Scientist: The target is a DUF5405 domain-containing protein from Enterobacterales, with this sequence: MIMEISIGDKYVITADQYQYVLQERKTKKEGKDAGGEYLSNIGYFPKLSQLIVRLCHLEVMTSDVQTLQAVEQHIARLSMEIETAFRSEVEVS

The starting design is a 66-residue minibinder: PEAEARRFGRNFRKYTRRLERKHGGRYARIFRLLASYYRLLAAATGEDPYDDDDLDVLYFFVARLP

A model of the two together, with the target as the first chain:
């Protein structure tokens, strides 16, 4: 069984018996299926910490964040999104 | 299992203090947040929440922040 954890409406974490997969929700802009959502594969990680670091890089280091205070705020927001996803998964099952 | 948890706790505190001394309290707070995220996700996915290798990765990420 593959577990799927949504982080906000942008990211999905899935896990199998071998590794973690980080994916991004995207919307097709052009083509016959314009407006359809799909998951774009960001990467595969043998350790959860590596996935967490990549997610932080995507949200923090590729934006215009220039202060450590802003970095802390972004990481705190990700914490709340992860906690929310975890609570939703636990309560549904 | 319990020995791993104790070792993890010692390493977590050591890293937190080192970050605070060398970089400042905000670095230590960020590291604490990331360690909490790791443990929550590890529990949700069935991974060991006391993996020192995972903690090392988080520490080096925080230590290299600008």
């Amino acid at each position: 069984m593959i577990m799927e954890i949504s982080i906000g409406d942008k990211y999905v974490i899935t896990a199998d018996q071998y590794q973690y997969v980080l994916q991004e929700r995207k919307t097709k802009k052009e083509g016959k299926d314009a407006g359809g959502e799909y998951l774009s594969n960001i990467g595969y990680f043998p350790k959860l910490s590596q996935l967490i670091v990549r997610l932080c890089h995507l949200e923090v280091m590729t934006s215009d964040v220039q202060t450590l205070q802003a970095v802390e705020q972004h990481i705190a927001r990700l914490s709340m999104e992860i906690e929310t996803a975890f609570r939703s998964e636990v309560e549904v099952s | 299992p319990e020995a791993e948890a104790r070792r993890f706790g010692r390493n977590f505190r050591k890293y937190t203090r080192r970050l605070e001394r060398k970089h400042g309290g905000r670095y230590a707070r960020i590291f604490r947040l990331l360690a909490s995220y790791y443990r929550l996700l590890a529990a949700a996915t069935g991974e060991d929440p006391y993996d020192d290798d995972d903690l090392d990765v988080l520490y080096f990420f925080v230590a290299r922040l600008p």

Where do they meet?

Colleague: Binder helices 2 and 3 cover a largely nonpolar target surface including Leu48, Ile52, Ile75 and Ile82, flanked by charged Lys47 and Glu72. Every structure and binding outcome here comes from computation rather than experiment. Edits go into the template, the best binder so far, and carry forward only if the design improves on it.

Scientist: Good or bad for binding: threonine 45 to alanine?

Colleague: Neither, by prediction, so the template stays. At the end of helix 2, threonine hydrogen-bonds to target Tyr20, whereas alanine only grazes it and Met3. Binder Glu47 also stops packing against that ring, suggesting these contacts are dispensable.

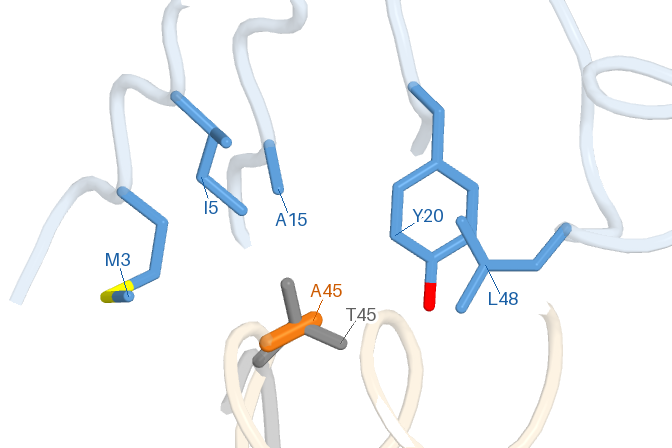
Threonine 45 to alanine, with the old side chain gray, the new one orange, and target residues including Met3 and Tyr20 blue. These views use one predicted model apiece and draw its polar contacts as dashes; the text goes by what most predictions agree on, which may be fewer bonds.

Scientist: Is changing tyrosine 37 to threonine, glutamate 47 to leucine and phenylalanine 61 to arginine likely to hurt the interaction?

Colleague: Yes, it is predicted to hurt badly. Binder Tyr37 lies against target Ile52, Ile75 and Ile82, Glu47 hydrogen-bonds to target Tyr20, and Phe61 covers target Val53 and Cys56. The variant has no reliable placement, perhaps because two rings leave a nonpolar surface.

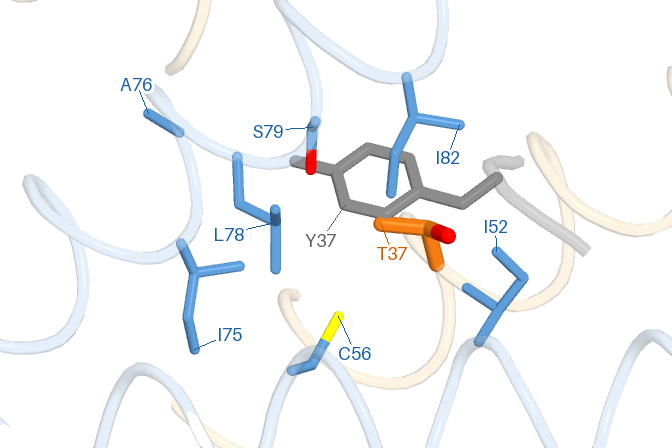
Tyrosine 37 to threonine, beside target Ile52, Ile75 and Ile82.

Scientist: With serine 36 to glutamine, threonine 45 to alanine and valine 57 to isoleucine, is binding tightened or loosened?

Colleague: Tightened, the prediction says, and this becomes the template. On helix 3, the larger isoleucine reaches target Lys47 as well as Ser49, though binder Asp54 loses its salt bridge to that lysine. Position 36 has no lasting contact before or after, and the alanine was neutral alone. Added packing may explain the gain, but no edit is isolated as its cause.

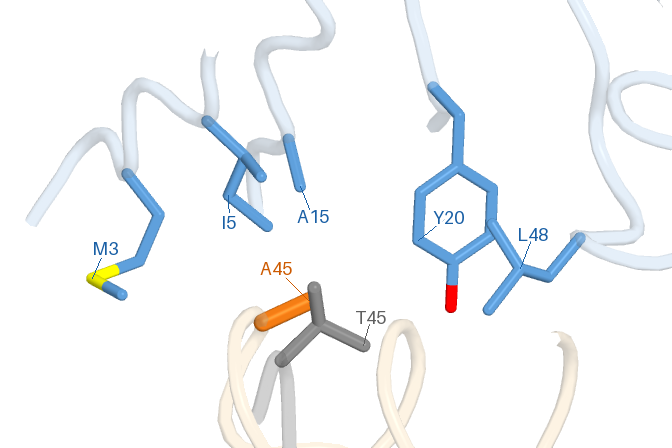
Threonine 45 to alanine, near target Met3, Ile5 and Tyr20.

Scientist: With isoleucine 30 to leucine, alanine 44 to lysine and leucine 65 to valine, does the binder become less sticky?

Colleague: Yes, far less in the model. The original residues meet target Glu72, the Ile5 and Phe86 pair, and Leu68, respectively. The new contacts are uncertain, but lysine may bring charge into a greasy spot.

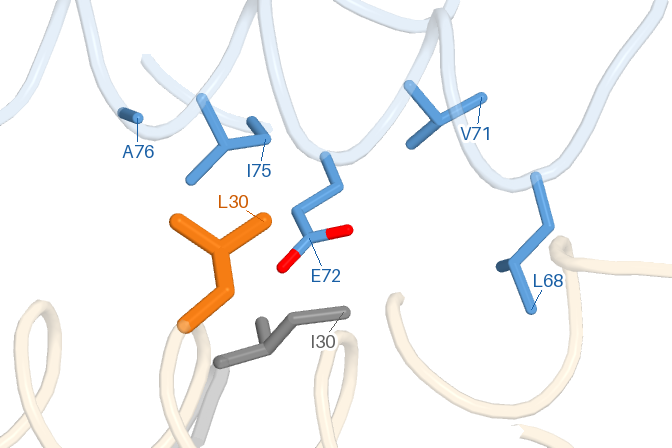
Isoleucine 30 to leucine, near target Leu68, Glu72 and Ile75.

Scientist: Good or bad: leucine 33 to phenylalanine, leucine 41 to methionine and alanine 42 to tyrosine?

Colleague: Very bad for predicted binding. Along helix 2, Leu33 rests on target Ile75 and Ala76, Leu41 nestles among target Ile13, Leu48 and Ile52, and Ala42 skims target Leu48. Longer or bulkier replacements may crowd this face, though no dependable structure shows it.

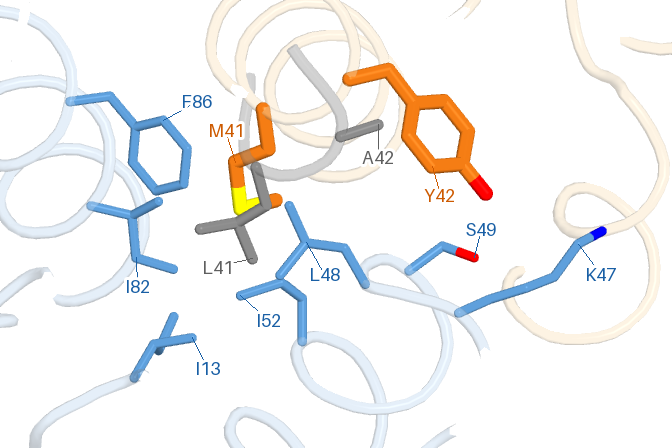
Leucine 41 to methionine and alanine 42 to tyrosine, near target Ile13, Leu48 and Ile52.

Scientist: Would leucine 34 to phenylalanine, tyrosine 38 to alanine and aspartate 54 to histidine hurt the interaction?

Colleague: Yes, severe harm is expected, and the binder's position becomes unclear. Its Leu34 contacts target Ile75, its Tyr38 covers target Leu48 and Ile52, and its Asp54 hydrogen-bonds to the target backbone at Leu48 and Ser49. Alanine removes a ring, and histidine may replace aspartate's hydrogen bonds poorly.

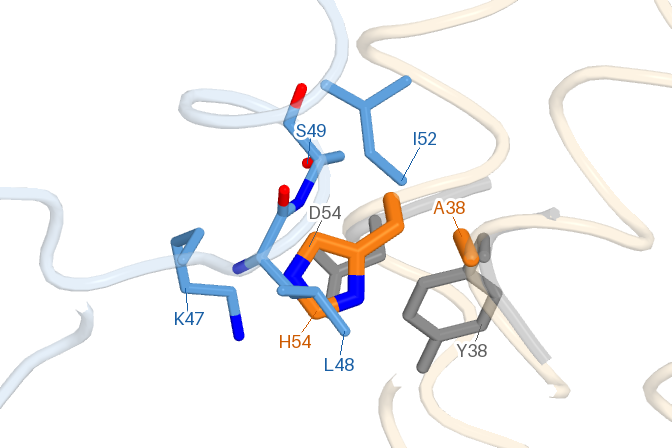
Aspartate 54 to histidine and tyrosine 38 to alanine, overlaid on the template's pose near target Leu48 and Ser49.

Scientist: Do arginine 29 to histidine, leucine 33 to methionine and alanine 45 to glycine tighten or loosen binding?

Colleague: They loosen it greatly, as computed, leaving no trustworthy arrangement. Histidine may not preserve arginine's salt bridge to target Glu72, methionine may fit target Ile75 less well than leucine, and glycine could fray the helix near target Tyr20.

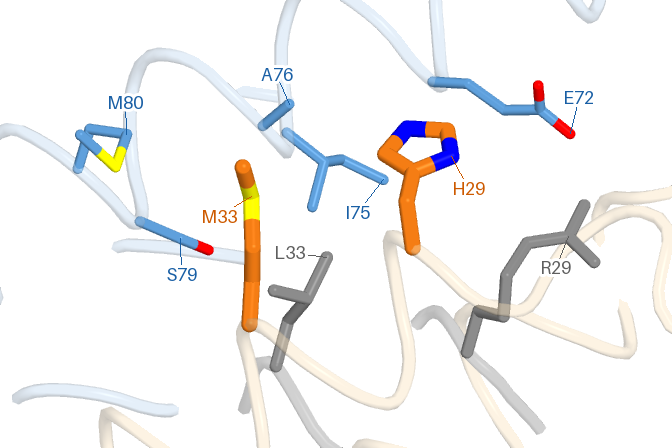
Leucine 33 to methionine and arginine 29 to histidine, beside target Glu72, Ile75 and Ala76.

Scientist: Is the binder less sticky with arginine 26 to threonine, leucine 41 to isoleucine and aspartate 51 to tryptophan?

Colleague: Yes, much less, by prediction. Binder Arg26 and loop residue Asp51 form salt bridges with target Glu72 and Lys47, respectively. Both charges vanish while the side chain facing target Ile13 changes shape. With the complex unresolved, any of these could be responsible.

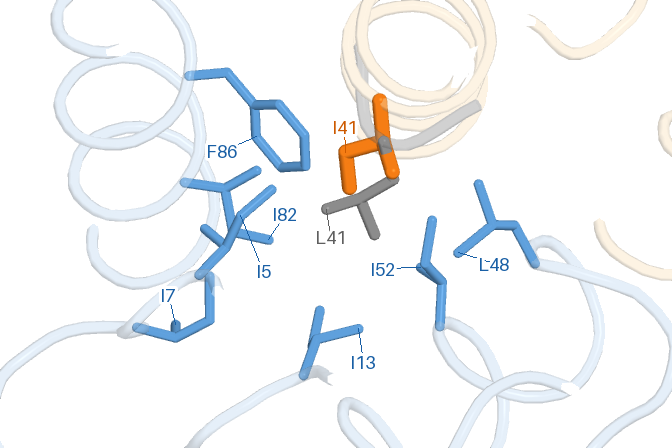
Leucine 41 to isoleucine, among target Ile5, Ile13, Leu48 and Ile82.

Scientist: Good or bad for binding: aspartate 53 to asparagine?

Colleague: Bad, the model says. This helix 3 aspartate only brushes target Lys47, and the variant cannot be placed reliably, so contacts don't explain the loss. Its negative charge may attract the lysine from a distance.

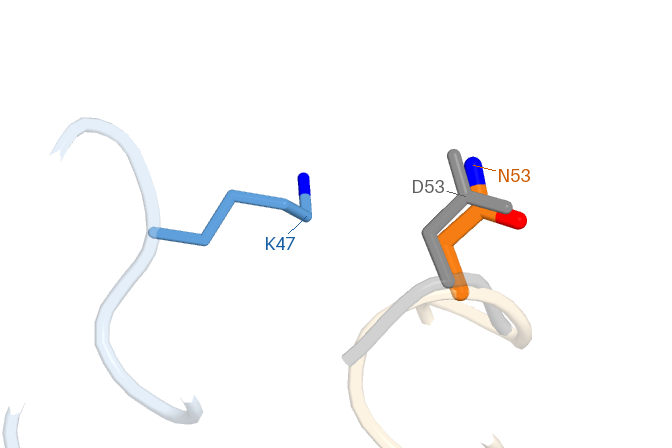
Aspartate 53 to asparagine, near target Lys47.

Scientist: Are leucine 33 to arginine, aspartate 54 to arginine and leucine 58 to phenylalanine likely to hurt?

Colleague: Yes, predicted binding falls sharply. The leucines normally touch target Ile75 and Ile52, respectively, and the aspartate sits against target Lys47 and Ser49. No clear binding mode emerges, but positive charges beside a lysine and a nonpolar patch are plausible liabilities.

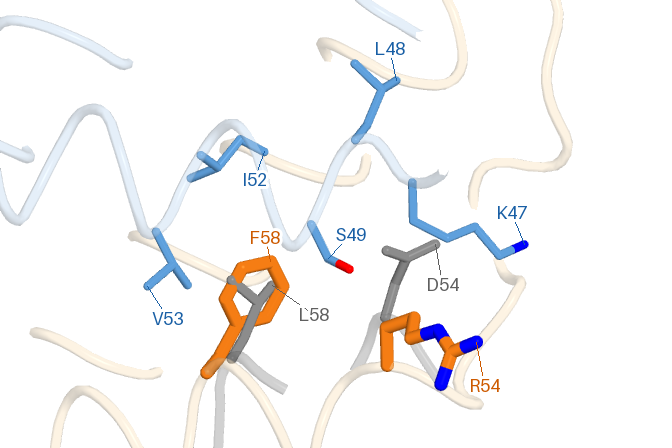
Aspartate 54 to arginine and leucine 58 to phenylalanine, beside target Lys47, Ser49 and Ile52.

Scientist: With arginine 26 to lysine, tyrosine 38 to methionine and glutamate 47 to isoleucine, is binding tighter or looser?

Colleague: Far looser, as modelled. The original residues contact target Glu72, Leu48 and Tyr20, respectively. Lysine keeps the charge with less reach, and methionine lacks the ring's broad face, but without a credible structure the cause stays open.

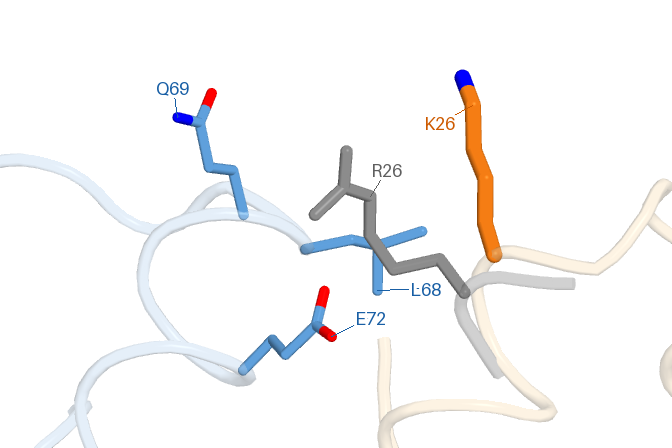
Arginine 26 to lysine, overlaid on the template's pose near target Leu68, Gln69 and Glu72.

Scientist: Do isoleucine 30 to phenylalanine, alanine 42 to methionine and aspartate 53 to serine make it less sticky?

Colleague: Yes, less sticky in the prediction. Phenylalanine keeps target Glu72 and adds Leu68, Val71 and Ile75, methionine settles against target Leu48, and serine still just grazes target Lys47. However, binder Leu34 and Tyr38 lose packing, and binder Asp54 loses its bond to target Ser49's backbone. New contacts seem to come at the expense of existing ones.

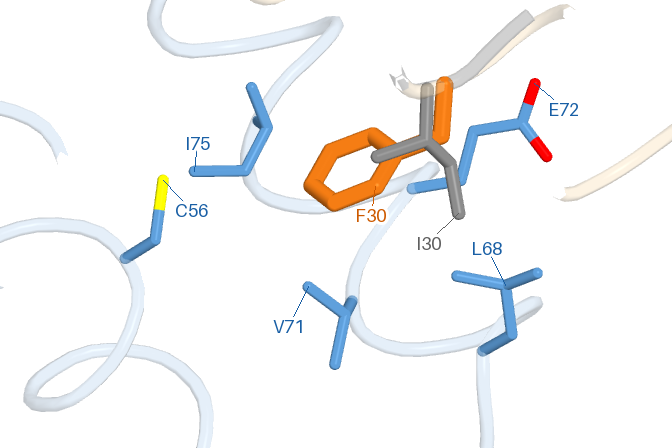
Isoleucine 30 to phenylalanine, beside target Leu68, Val71, Glu72 and Ile75.

Scientist: Good or bad: tyrosine 37 to tryptophan, leucine 40 to serine and alanine 42 to methionine?

Colleague: Bad for computed binding, with the new geometry in doubt. Tryptophan may be too bulky for tyrosine's place between target Ile52 and Leu78, while serine probably gives up leucine's hold on target Ile82. Methionine's effect near target Leu48 can't be separated out.

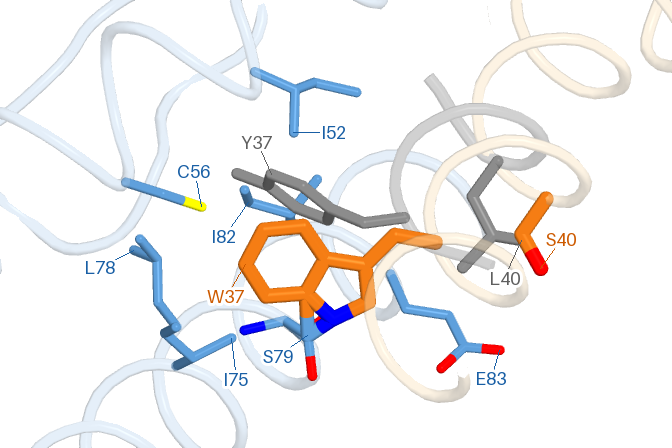
Tyrosine 37 to tryptophan and leucine 40 to serine, near target Ile52, Leu78 and Ile82.

Scientist: Is isoleucine 30 to tyrosine likely to hurt the interaction?

Colleague: Yes, it is expected to hurt greatly. Isoleucine leans on target Glu72, while tyrosine yields no convincing complex. Leucine and phenylalanine here also appear in weaker designs, so isoleucine's shape may matter, although only tyrosine is tested alone.

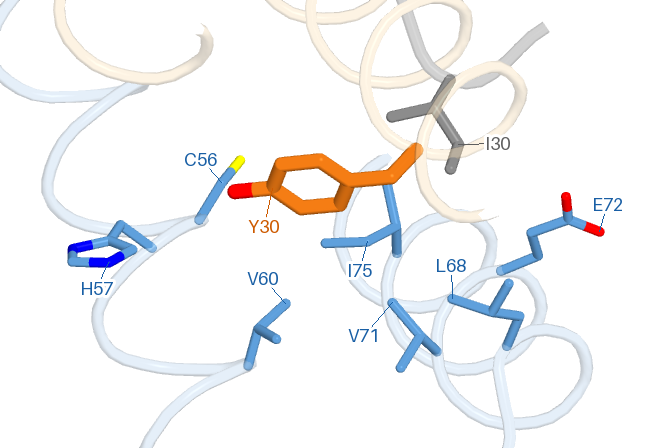
Isoleucine 30 to tyrosine, near target Leu68, Val71 and Glu72.

Scientist: With tyrosine 37 to methionine, is binding tightened or loosened?

Colleague: Greatly tightened, by prediction, making this the template. Methionine keeps target Ile52, Leu78, Ser79 and Ile82, and trades Leu55 for Ile75. Binder Arg26 and Arg29 gain packing against target Glu72, though binder Leu34 and Ile57 lose some elsewhere. A flexible nonpolar chain plausibly fits this pocket better than a rigid ring or short threonine.

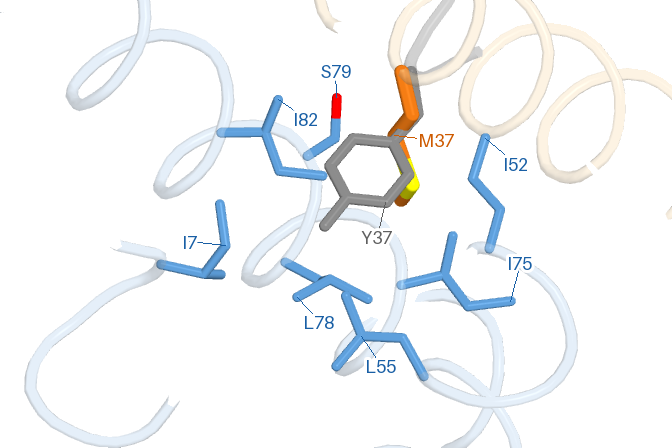
Tyrosine 37 to methionine, among target Ile52, Ile75, Leu78 and Ile82.

Scientist: With leucine 34 to histidine, leucine 40 to glutamate and alanine 42 to threonine, is it less sticky?

Colleague: Yes, far less, as computed. Binder Leu40 lies against target Ile82, Glu83 and Phe86, while the other two lightly touch nonpolar residues such as target Ile75 and Leu48. The new contacts can't be trusted, but all three edits add polarity, and glutamate may repel target Glu83.

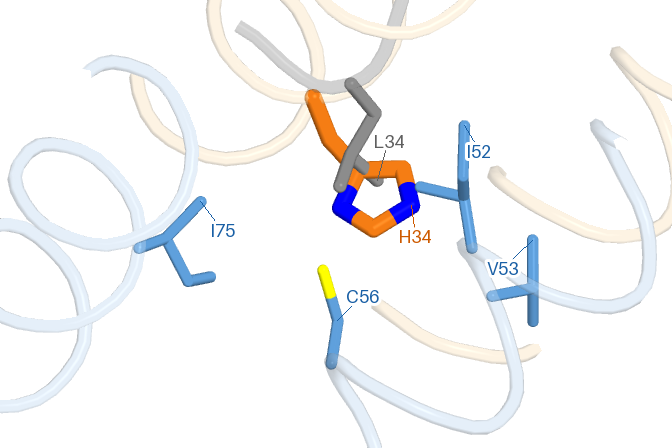
Leucine 34 to histidine, near target Ile52, Cys56 and Ile75.

Scientist: Good or bad: leucine 41 to isoleucine, alanine 44 to phenylalanine and aspartate 53 to asparagine?

Colleague: Very bad, the model indicates. Isoleucine loses leucine's contacts with target Ile5 and Ile13, and asparagine has less contact with target Lys47. Phenylalanine adds target Ile5 and Glu89, yet binder Met37 loses target Ile75 and Leu78. The added ring may prop helix 2 away from the pocket.

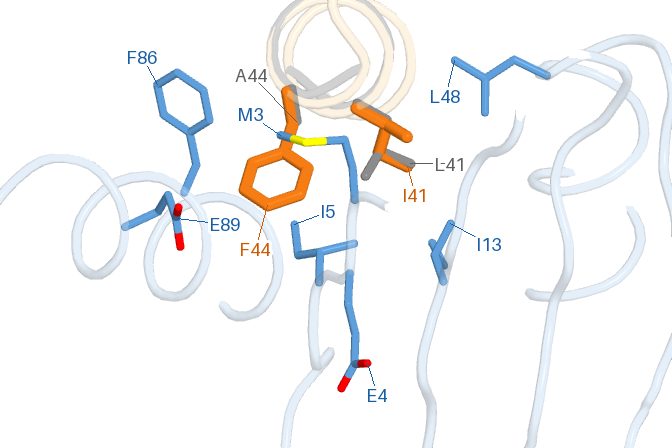
Leucine 41 to isoleucine and alanine 44 to phenylalanine, near target Ile5, Ile13 and Phe86.

Scientist: Would leucine 40 to phenylalanine, phenylalanine 61 to tryptophan and proline 66 to glutamine hurt?

Colleague: No, they are predicted to help, and they join the template. Position 40 keeps target Glu83 and Phe86 but loses Ile82. Tryptophan keeps target Val53 and Cys56 and exchanges His57 for Ile75, while the terminal residue still only skims target Leu68. Binder Leu34 gains packing, and binder Gln36 hydrogen-bonds to target Ser79. Fuller nonpolar coverage may help, but credit belongs to the combination.

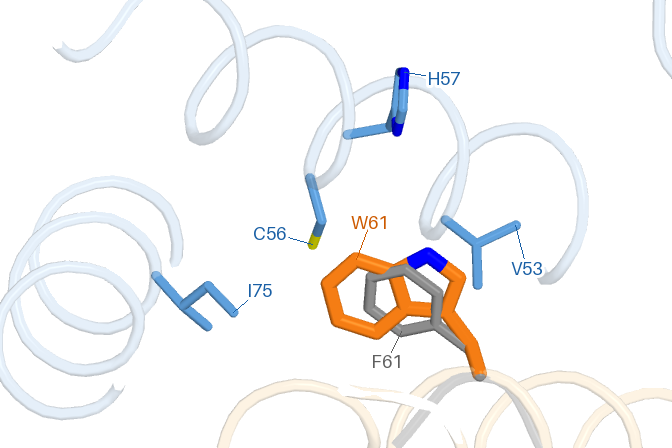
Phenylalanine 61 to tryptophan, beside target Val53, Cys56, His57 and Ile75.

Scientist: Which design is best overall?

Colleague: That one, with far better predicted binding than the start. It carries Gln36, Met37, Phe40, Ala45, Ile57, Trp61 and Gln66: PEAEARRFGRNFRKYTRRLERKHGGRYARIFRLLAQMYRFLAAAAGEDPYDDDDLDILYFWVARLQ

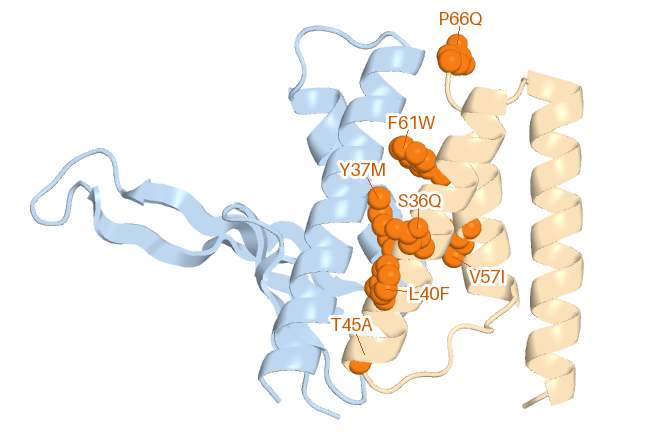
The whole final complex, with the target pale blue, the binder pale orange and side chains that differ from the start as orange spheres.

Scientist: What does this target want from a binder?

Colleague: The predictions favor a closely fitted nonpolar center. The clearest preference is flexible methionine at binder position 37, facing target Ile52, Ile75 and Leu78. Around it, the best binder keeps Ile30, leucines at 33, 34, 41 and 58, and aromatic rings at 38, 40 and 61.

At the edges, they favor complementary charge: binder Arg26 and Arg29 toward target Glu72, and binder aspartates 51, 53 and 54 near target Lys47, the last also hydrogen-bonding to target Ser49.

Single edits argue against tyrosine at binder position 30 and asparagine at 53. Less certainly, combined edits warn against putting polar groups into the center, removing salt bridges, replacing binder Leu41, or enlarging the alanines at 42 and 44. Extra bulk appears useful only where the neighboring side chains keep their fit.